Shaping a nanobody against a Pontibacter KTSC domain-containing protein

An arginine stood out on the target's strands, a positive charge set among aromatic and aliphatic side chains. The target was a KTSC domain-containing protein from Pontibacter, and the binder was a 122-residue nanobody with three binding loops, CDR1 to CDR3.

Target sequence: MNLNQFNRQPLEQRTDLILRHGTYLAVRYRSQYVIRLYHFNSFFAEVWFEPRRDRFVLARSLCNHTGLHPYLDQVNISDILQQ

Starting nanobody: QWQLVESGGGLVQAGGSLRLSCTASGFTVSNNVMGWYRQTAGNEREWVAFIAPNGTTGYADSVKGRFTISRDNAKNTVYLQMNSLKPEDTAVYYCATLAVDYRGRARLKYYWGQGTPVTVSS

Here is the predicted structure of the unmutated complex.
Amino acid sequence: MNLNQFNRQPLEQRTDLILRHGTYLAVRYRSQYVIRLYHFNSFFAEVWFEPRRDRFVLARSLCNHTGLHPYLDQVNISDILQQ
Amino acid sequence: QWQLVESGGGLVQAGGSLRLSCTASGFTVSNNVMGWYRQTAGNEREWVAFIAPNGTTGYADSVKGRFTISRDNAKNTVYLQMNSLKPEDTAVYYCATLAVDYRGRARLKYYWGQGTPVTVSS
């Protein structure tokens, strides 16, 4: 599944794809959200989870490496890209 | 069954130190992001610290420089060393991990310990 096919899926399907088939890489915390970084197929993706409401609010692909800046202390990008 | 058991809470004077422990059963702490949370009466639980499988740690701003999360993989245990304690640190402290539940549509599920109360007197 390429980036465009992924982006066309509804939130629930995008979340399911990432959680089942993605490689979990890192976590960050922002306000009421727990945000997980994954690598899925050929791209990085975030899942935003709201624990208080037991729901996902966002599942988004990251364009290039700009969105990875908050995770750089947890993730060696060179090692991930060599997978 | 995945279980988490906290211990080490108690009463301590401001400026003092306390070490919390969290022993896991049913899963391996080094394969999961493990976290500490705390809750005061009438408020929601707040995140305090995490340790990732690769050993990377993170802290809430309110505890940076005072609290240290660590783990002992041989004992399947995560620790929270709390130094320079303040009355504002008074709370019930919880160990937790957030894992994927694959039954049906994949979803995230928190696994919590029972909590260990910490009281910091002025």

Residues were numbered sequentially along each chain, not by an antibody scheme, making that arginine the target's Arg36. All structures and binding effects were computed, and none was tested experimentally. Each round altered the best nanobody so far, called the current lead.

Round 1 changed Leu98 to Tyr in CDR3 and came out behind the start in the prediction. Neither design could be placed reliably on the target, so contacts offered no explanation.

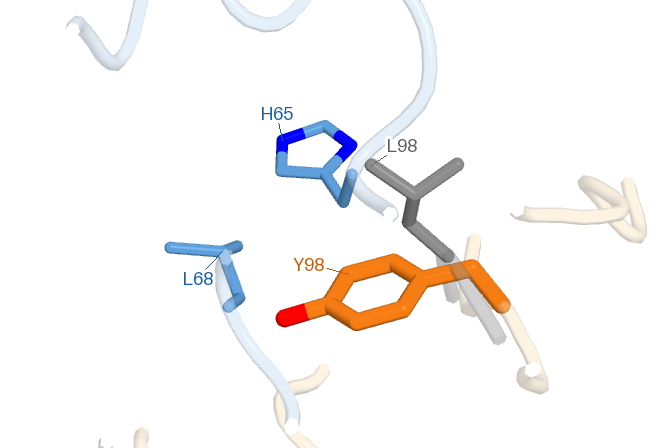
Leu98 to Tyr, with the old binder overlaid on the new pose: old side chain gray, new one orange, and target His65 and Leu68 blue. Here and below, any dashes link polar atoms that lie close in one sampled model; the discussion ignores those that don't recur across predictions.

Round 2 combined Val33 to Asp in CDR1 with Thr56 to Gly in CDR2 and was predicted to improve binding. A defined pose emerged, with Asp33 forming a salt bridge to target Arg36 and a hydrogen bond to target Tyr24, while Gly56 only grazed target Gln74. Charge pairing was a plausible cause, although the substitutions were not separated. Both were carried forward.

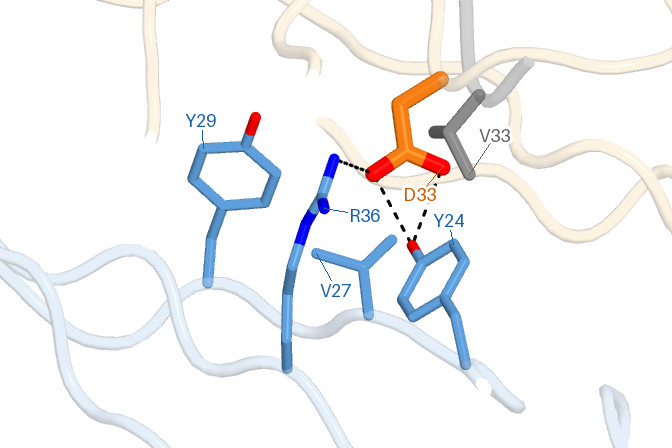
Val33 to Asp, with target Tyr24, Val27, Tyr29 and Arg36.

In round 3, Pro53 to Phe in CDR2 came out far ahead in the prediction and joined the current lead. Proline had made no consistent contact, whereas phenylalanine lay against target Tyr24 and Leu25. Burying this strand surface probably outweighed the loss of a contact between binder Leu108 and target Leu19.

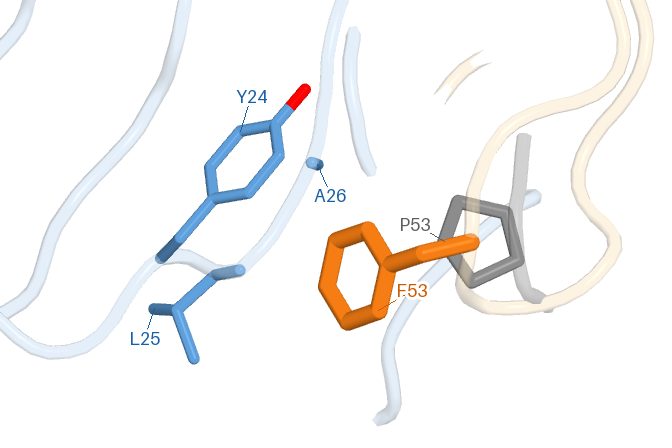
Pro53 to Phe, beside target Tyr24, Leu25 and Ala26.

Round 4 tried Leu98 to Tyr in this new background, and predicted binding was greatly impaired. Leucine had touched target Val34 and Phe49, its backbone hydrogen-bonding to Arg36. With tyrosine there was no dependable pose to interpret.

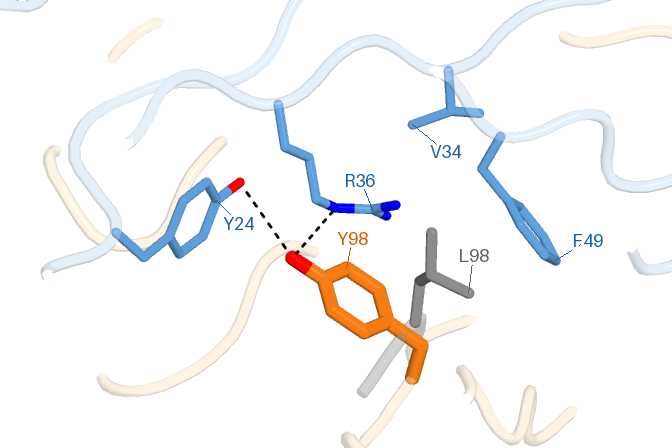
Leu98 to Tyr, with target Tyr24, Val34, Arg36 and Phe49.

Round 5 paired Leu98 to Tyr with Arg103 to Gly, also in CDR3, and came out ahead in the prediction. Tyr98 rested on target Val34 and hydrogen-bonded to Arg36. Position 103 had no stable contact before or after, yet glycine was the only difference from round 4, so it may have let the loop accommodate tyrosine. Binder Tyr102 and Ala106 gained contacts with target Leu19 and Phe56 respectively, while binder Gly104 and Arg105 released target Arg20, Glu12 and Asp16. Both substitutions entered the current lead.

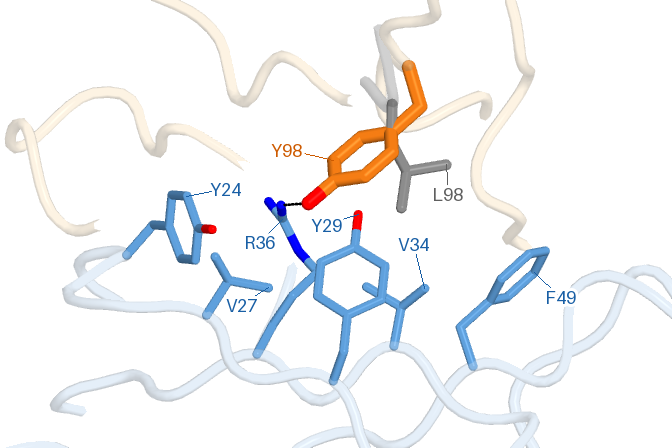
Leu98 to Tyr, among target Tyr24, Val27, Tyr29, Val34, Arg36 and Phe49.

Arg107 to Glu in CDR3, in round 6, was predicted to impair binding severely. Arginine had lain against target Phe49 and formed a salt bridge with Asp54. Glutamate put a negative charge beside that aspartate, probably turning attraction into repulsion.

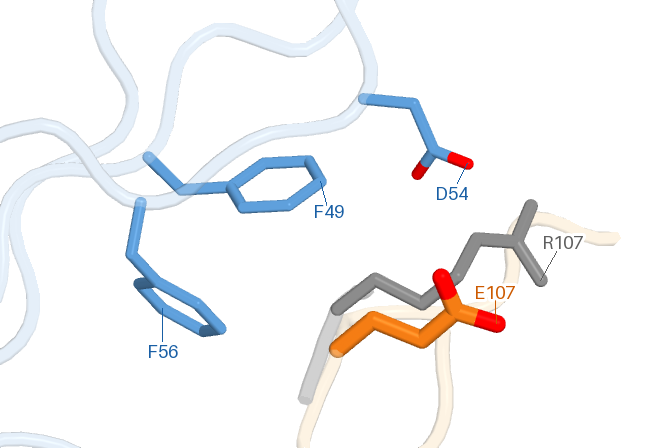
Arg107 to Glu, with target Phe49, Asp54 and Phe56.

Round 7 changed Leu108 to Trp in CDR3 and fell far behind in the prediction. Leucine had nestled among target Val34, Arg36, Phe49 and Phe56. The variant had no reliable placement, perhaps because the indole ring was too bulky for that space.

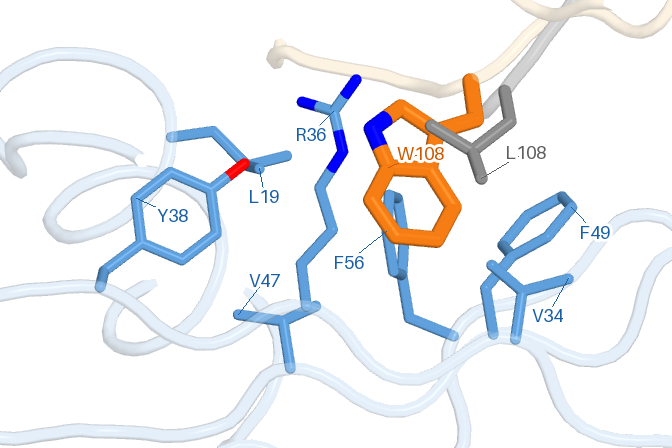
Leu108 to Trp, with target residues including Val34, Arg36, Phe49 and Phe56.

In round 8, Ala106 to Ile and Tyr110 to Gln, both in CDR3, greatly impaired predicted binding. Position 106 left target Phe56 for the helical residues Asp16, Leu19 and Arg20. Gln110 kept tyrosine's contacts with target Phe49 and Pro51 and added a hydrogen bond to the Pro51 backbone, but binder Tyr98 lost its bond to Arg36. The new contacts apparently did not repay the disturbance.

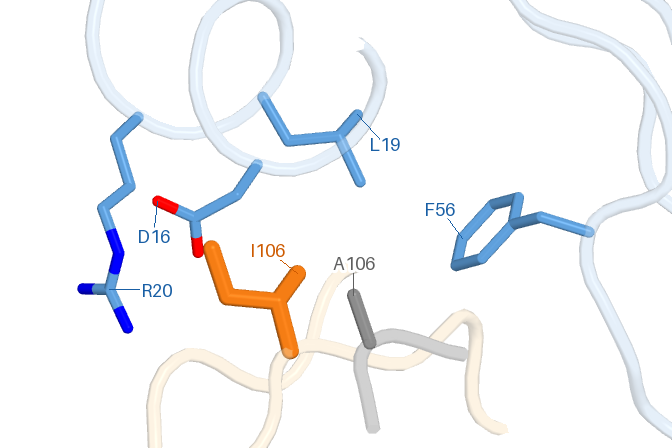
Ala106 to Ile, with target Asp16, Leu19, Arg20 and Phe56.

Round 9 brought Tyr102 to Arg and Leu108 to Phe into CDR3, and the pair came out far behind in the prediction. Arg102 kept a hydrogen bond to the backbone of target Leu19, but lost tyrosine's packing there and set a positive charge near target Arg20. Phe108 retained leucine's partners. Repulsion, crowding or both could have been responsible.

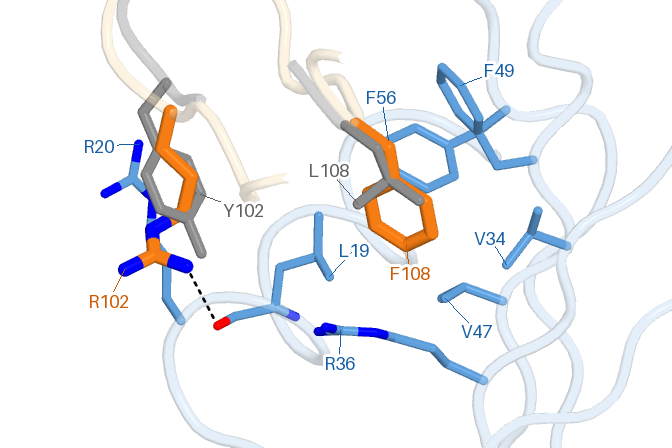
Leu108 to Phe and Tyr102 to Arg, with target residues including Leu19, Arg20, Phe49 and Phe56.

Round 10 combined Asn54 to Leu in CDR2 with the reversal Tyr98 to Leu, and predicted binding suffered heavily. Asn54 had hydrogen-bonded to target Gln74 and the Leu25 backbone, which a leucine side chain cannot do, and neighbouring Phe53 also lost Leu25. Leu98 still touched target Val34 and bonded to Arg36 through its backbone. The lost polar contacts were a likely cost, though not an isolated one.

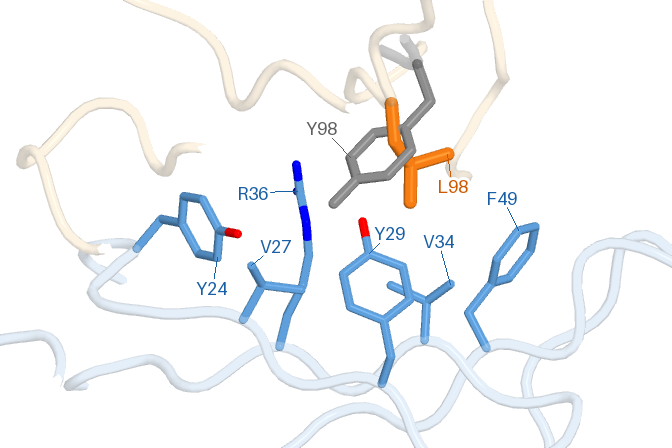
Tyr98 to Leu, with target residues including Val34, Arg36 and Phe49.

Arg105 to Ser in CDR3, in round 11, came out about level in the prediction. Serine removed a positive charge near target Arg55 and hydrogen-bonded to target Glu12. These seemingly favourable changes brought no clear advantage, and the current lead kept arginine.

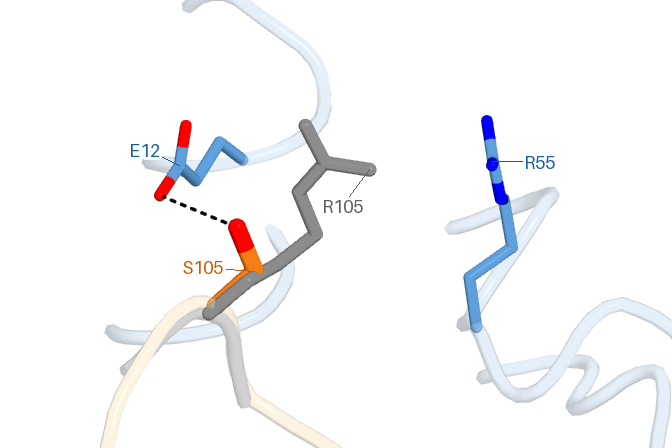
Arg105 to Ser, with target Glu12 and Arg55.

Round 12 changed Asp33 to Gln and was predicted to impair binding sharply. No trustworthy pose remained. Glutamine, being longer and neutral, could not reproduce the salt bridge to target Arg36, suggesting that aspartate's charge, reach or both helped anchor the nanobody.

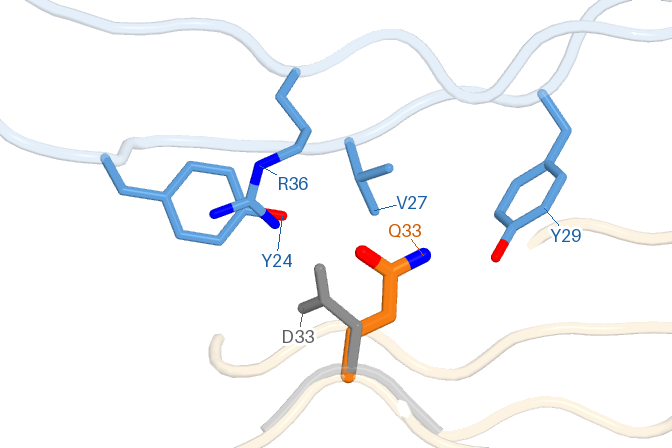
Asp33 to Gln, overlaid on the earlier pose, with target Tyr24, Val27, Tyr29 and Arg36.

In round 13, Arg107 to Tyr with Leu108 to Val landed far behind in the prediction, without a settled pose. Tyrosine lacked the charge that had paired with target Asp54, and valine may have been too short to fill leucine's place by target Phe49 and Phe56.

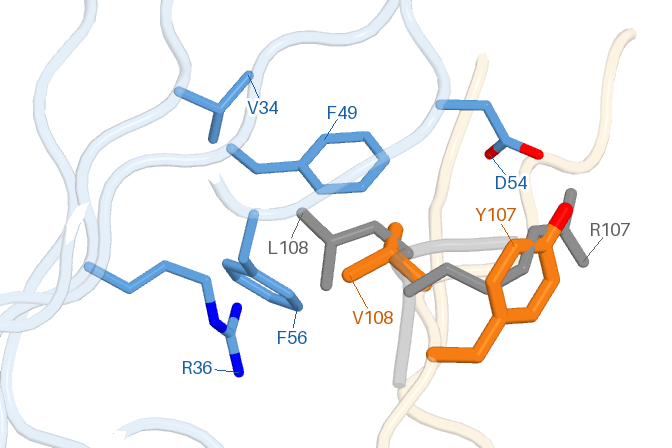
Leu108 to Val and Arg107 to Tyr, overlaid on the earlier pose, with target Val34, Arg36, Phe49, Asp54 and Phe56.

Round 14 made two CDR3 substitutions, Val100 to Tyr and Leu108 to Ile, which greatly impaired predicted binding. Val100 had touched target Leu19, but the variant could not be positioned with confidence. A large ring there, or altered branching at 108, might have spoiled the fit.

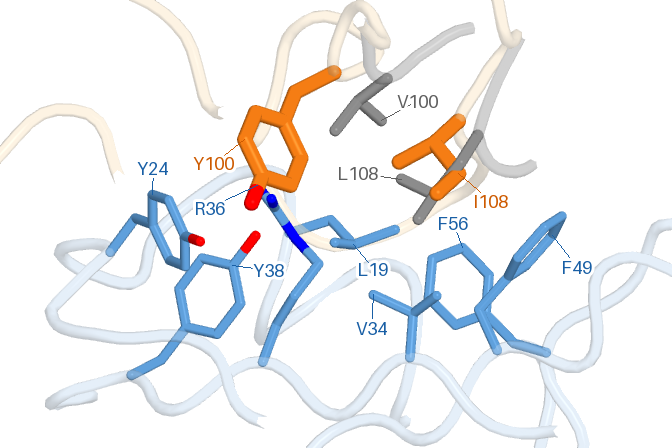
Leu108 to Ile and Val100 to Tyr, overlaid on the earlier pose, with target residues including Leu19, Val34 and Phe56.

Phe50 to Met in CDR2 accompanied Leu108 to Ile in round 15, and the prediction put the variant far behind. Met50 preserved contacts with target Val27 and Tyr29. Ile108 kept target Phe49 and Phe56 but lost Val34 and Arg36, hinting that shape mattered even at equal size, though losing the ring at 50 may also have hurt.

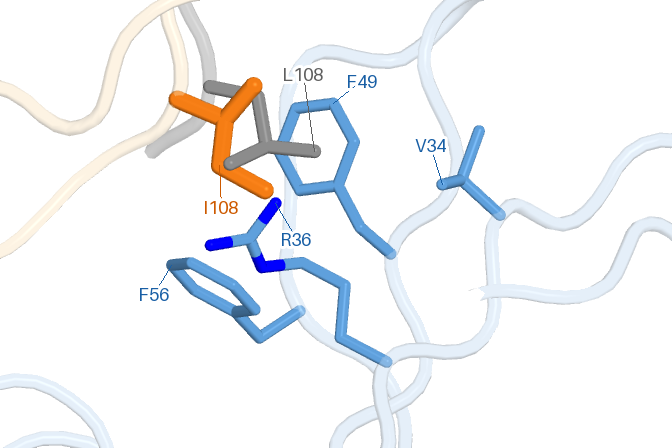
Leu108 to Ile, with target Val34, Arg36, Phe49 and Phe56.

Round 16 changed Phe53 to Arg and Gly56 to Val and came out behind in the prediction. Arg53 stayed against target Tyr24 but lost Leu25, while Val56 made fuller contact with target Gln74. Arginine probably covered the strand less well than phenylalanine, although valine's share was unknown.

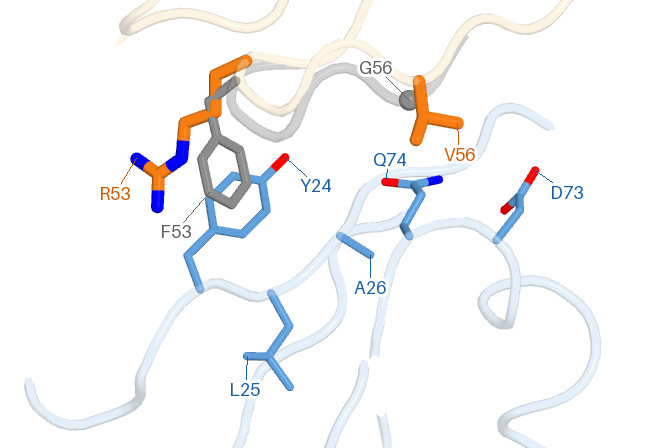
Phe53 to Arg and Gly56 to Val, with target Tyr24, Leu25, Ala26, Asp73 and Gln74.

In round 17, Asp33 to Asn and Leu108 to Gln were predicted to impair binding severely, leaving the pose uncertain. One removed the charge facing target Arg36, and the other put a polar amide where leucine had met a largely hydrophobic patch. Either could have accounted for the loss.

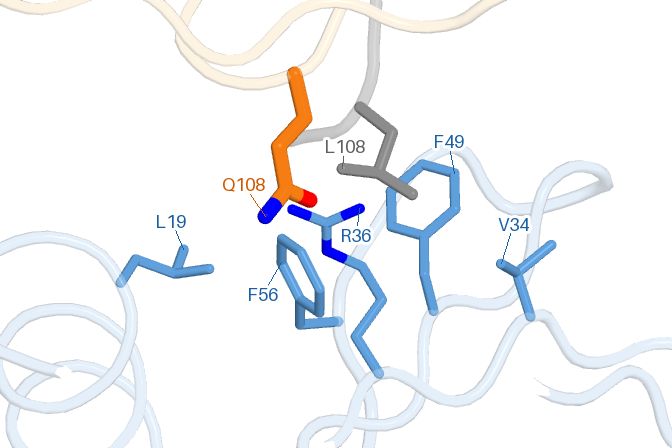
Leu108 to Gln, overlaid on the earlier pose, with target Leu19, Val34, Arg36, Phe49 and Phe56.

Round 18, Arg107 to Ile with Leu108 to Met, came out far behind in the prediction. Ile107 gave up target Phe49 and the Asp54 salt bridge and merely brushed Phe56, while Met108 lost target Val34. Hydrophobic character alone seemed insufficient for this stretch of CDR3.

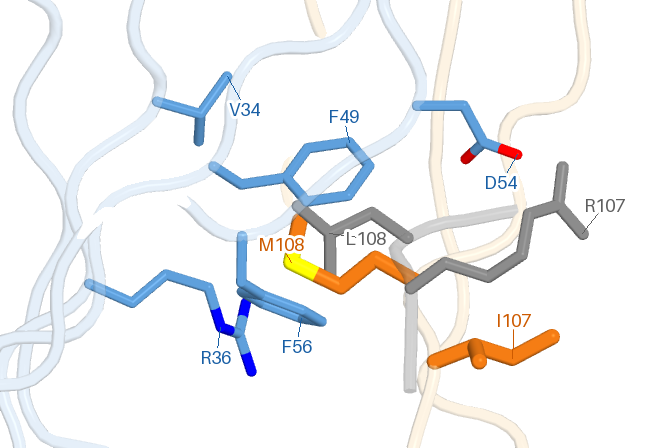
Leu108 to Met and Arg107 to Ile, with target Val34, Arg36, Phe49, Asp54 and Phe56.

Round 19 joined Asn54 to Leu with Ala106 to Asp, and predicted binding was greatly impaired. Leu54 again forfeited the hydrogen bonds to target Leu25 and Gln74, and binder Phe53 slipped off Leu25. Asp106 lost alanine's contact with target Phe56, plausibly because a carboxylate was poorly suited to that nonpolar surface.

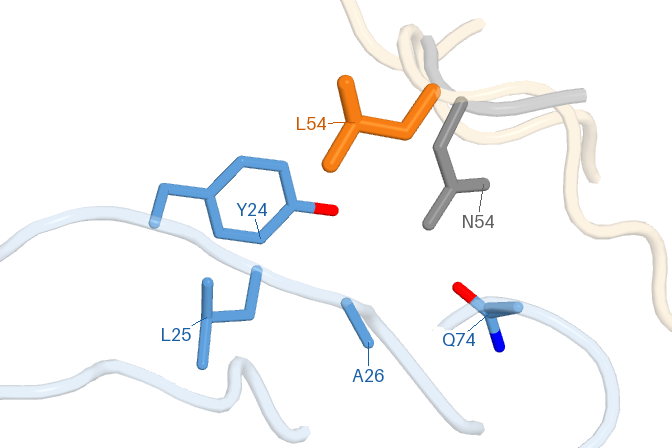
Asn54 to Leu, with target Tyr24, Leu25, Ala26 and Gln74.

The best design was therefore that of round 5, far ahead of the start in the prediction and with a confidently modelled interface. It carried Val33 to Asp, Pro53 to Phe, Thr56 to Gly, Leu98 to Tyr and Arg103 to Gly.

Final nanobody: QWQLVESGGGLVQAGGSLRLSCTASGFTVSNNDMGWYRQTAGNEREWVAFIAFNGGTGYADSVKGRFTISRDNAKNTVYLQMNSLKPEDTAVYYCATYAVDYGGRARLKYYWGQGTPVTVSS

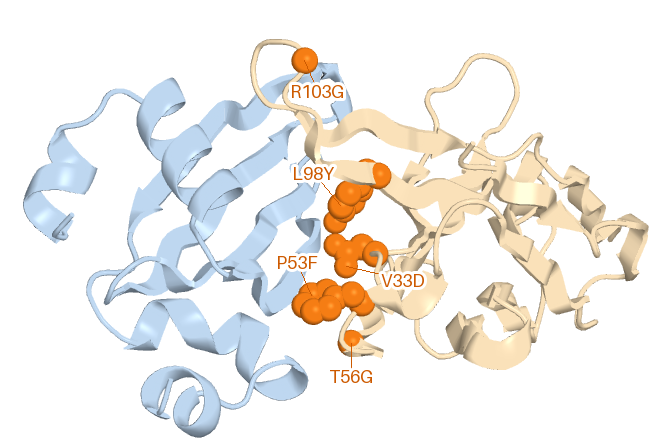
The final complex, with the target pale blue, the binder pale orange and side chains differing from the start as orange spheres.

The predictions favoured a binder that covered the target's strands with well-fitted hydrophobic side chains and answered their charges. Binder Asp33 paired with target Arg36, and binder Arg107 with target Asp54. Leucine at 108 fitted among target Val34, Arg36, Phe49 and Phe56, an aromatic ring at 53 covered Tyr24 and Leu25, and an amide at 54 supplied hydrogen bonds. Tyrosine at 98 was favoured only alongside glycine at 103. The binder's small Ala106 and Val100 and aromatic Phe50, Tyr102 and Tyr110 added packing, although, like Asn54, none was varied alone. Its framework residues Glu44 and Trp47 met target Arg52 and Tyr29 but went untested.

The predictions disfavoured removing either charge at 33 or 107, and every variant that replaced Leu108 fell far behind, though only tryptophan was tried alone. Designs with leucine at 54, a larger residue at 106 or a positive charge at 102 also fared poorly, always in combination with another substitution.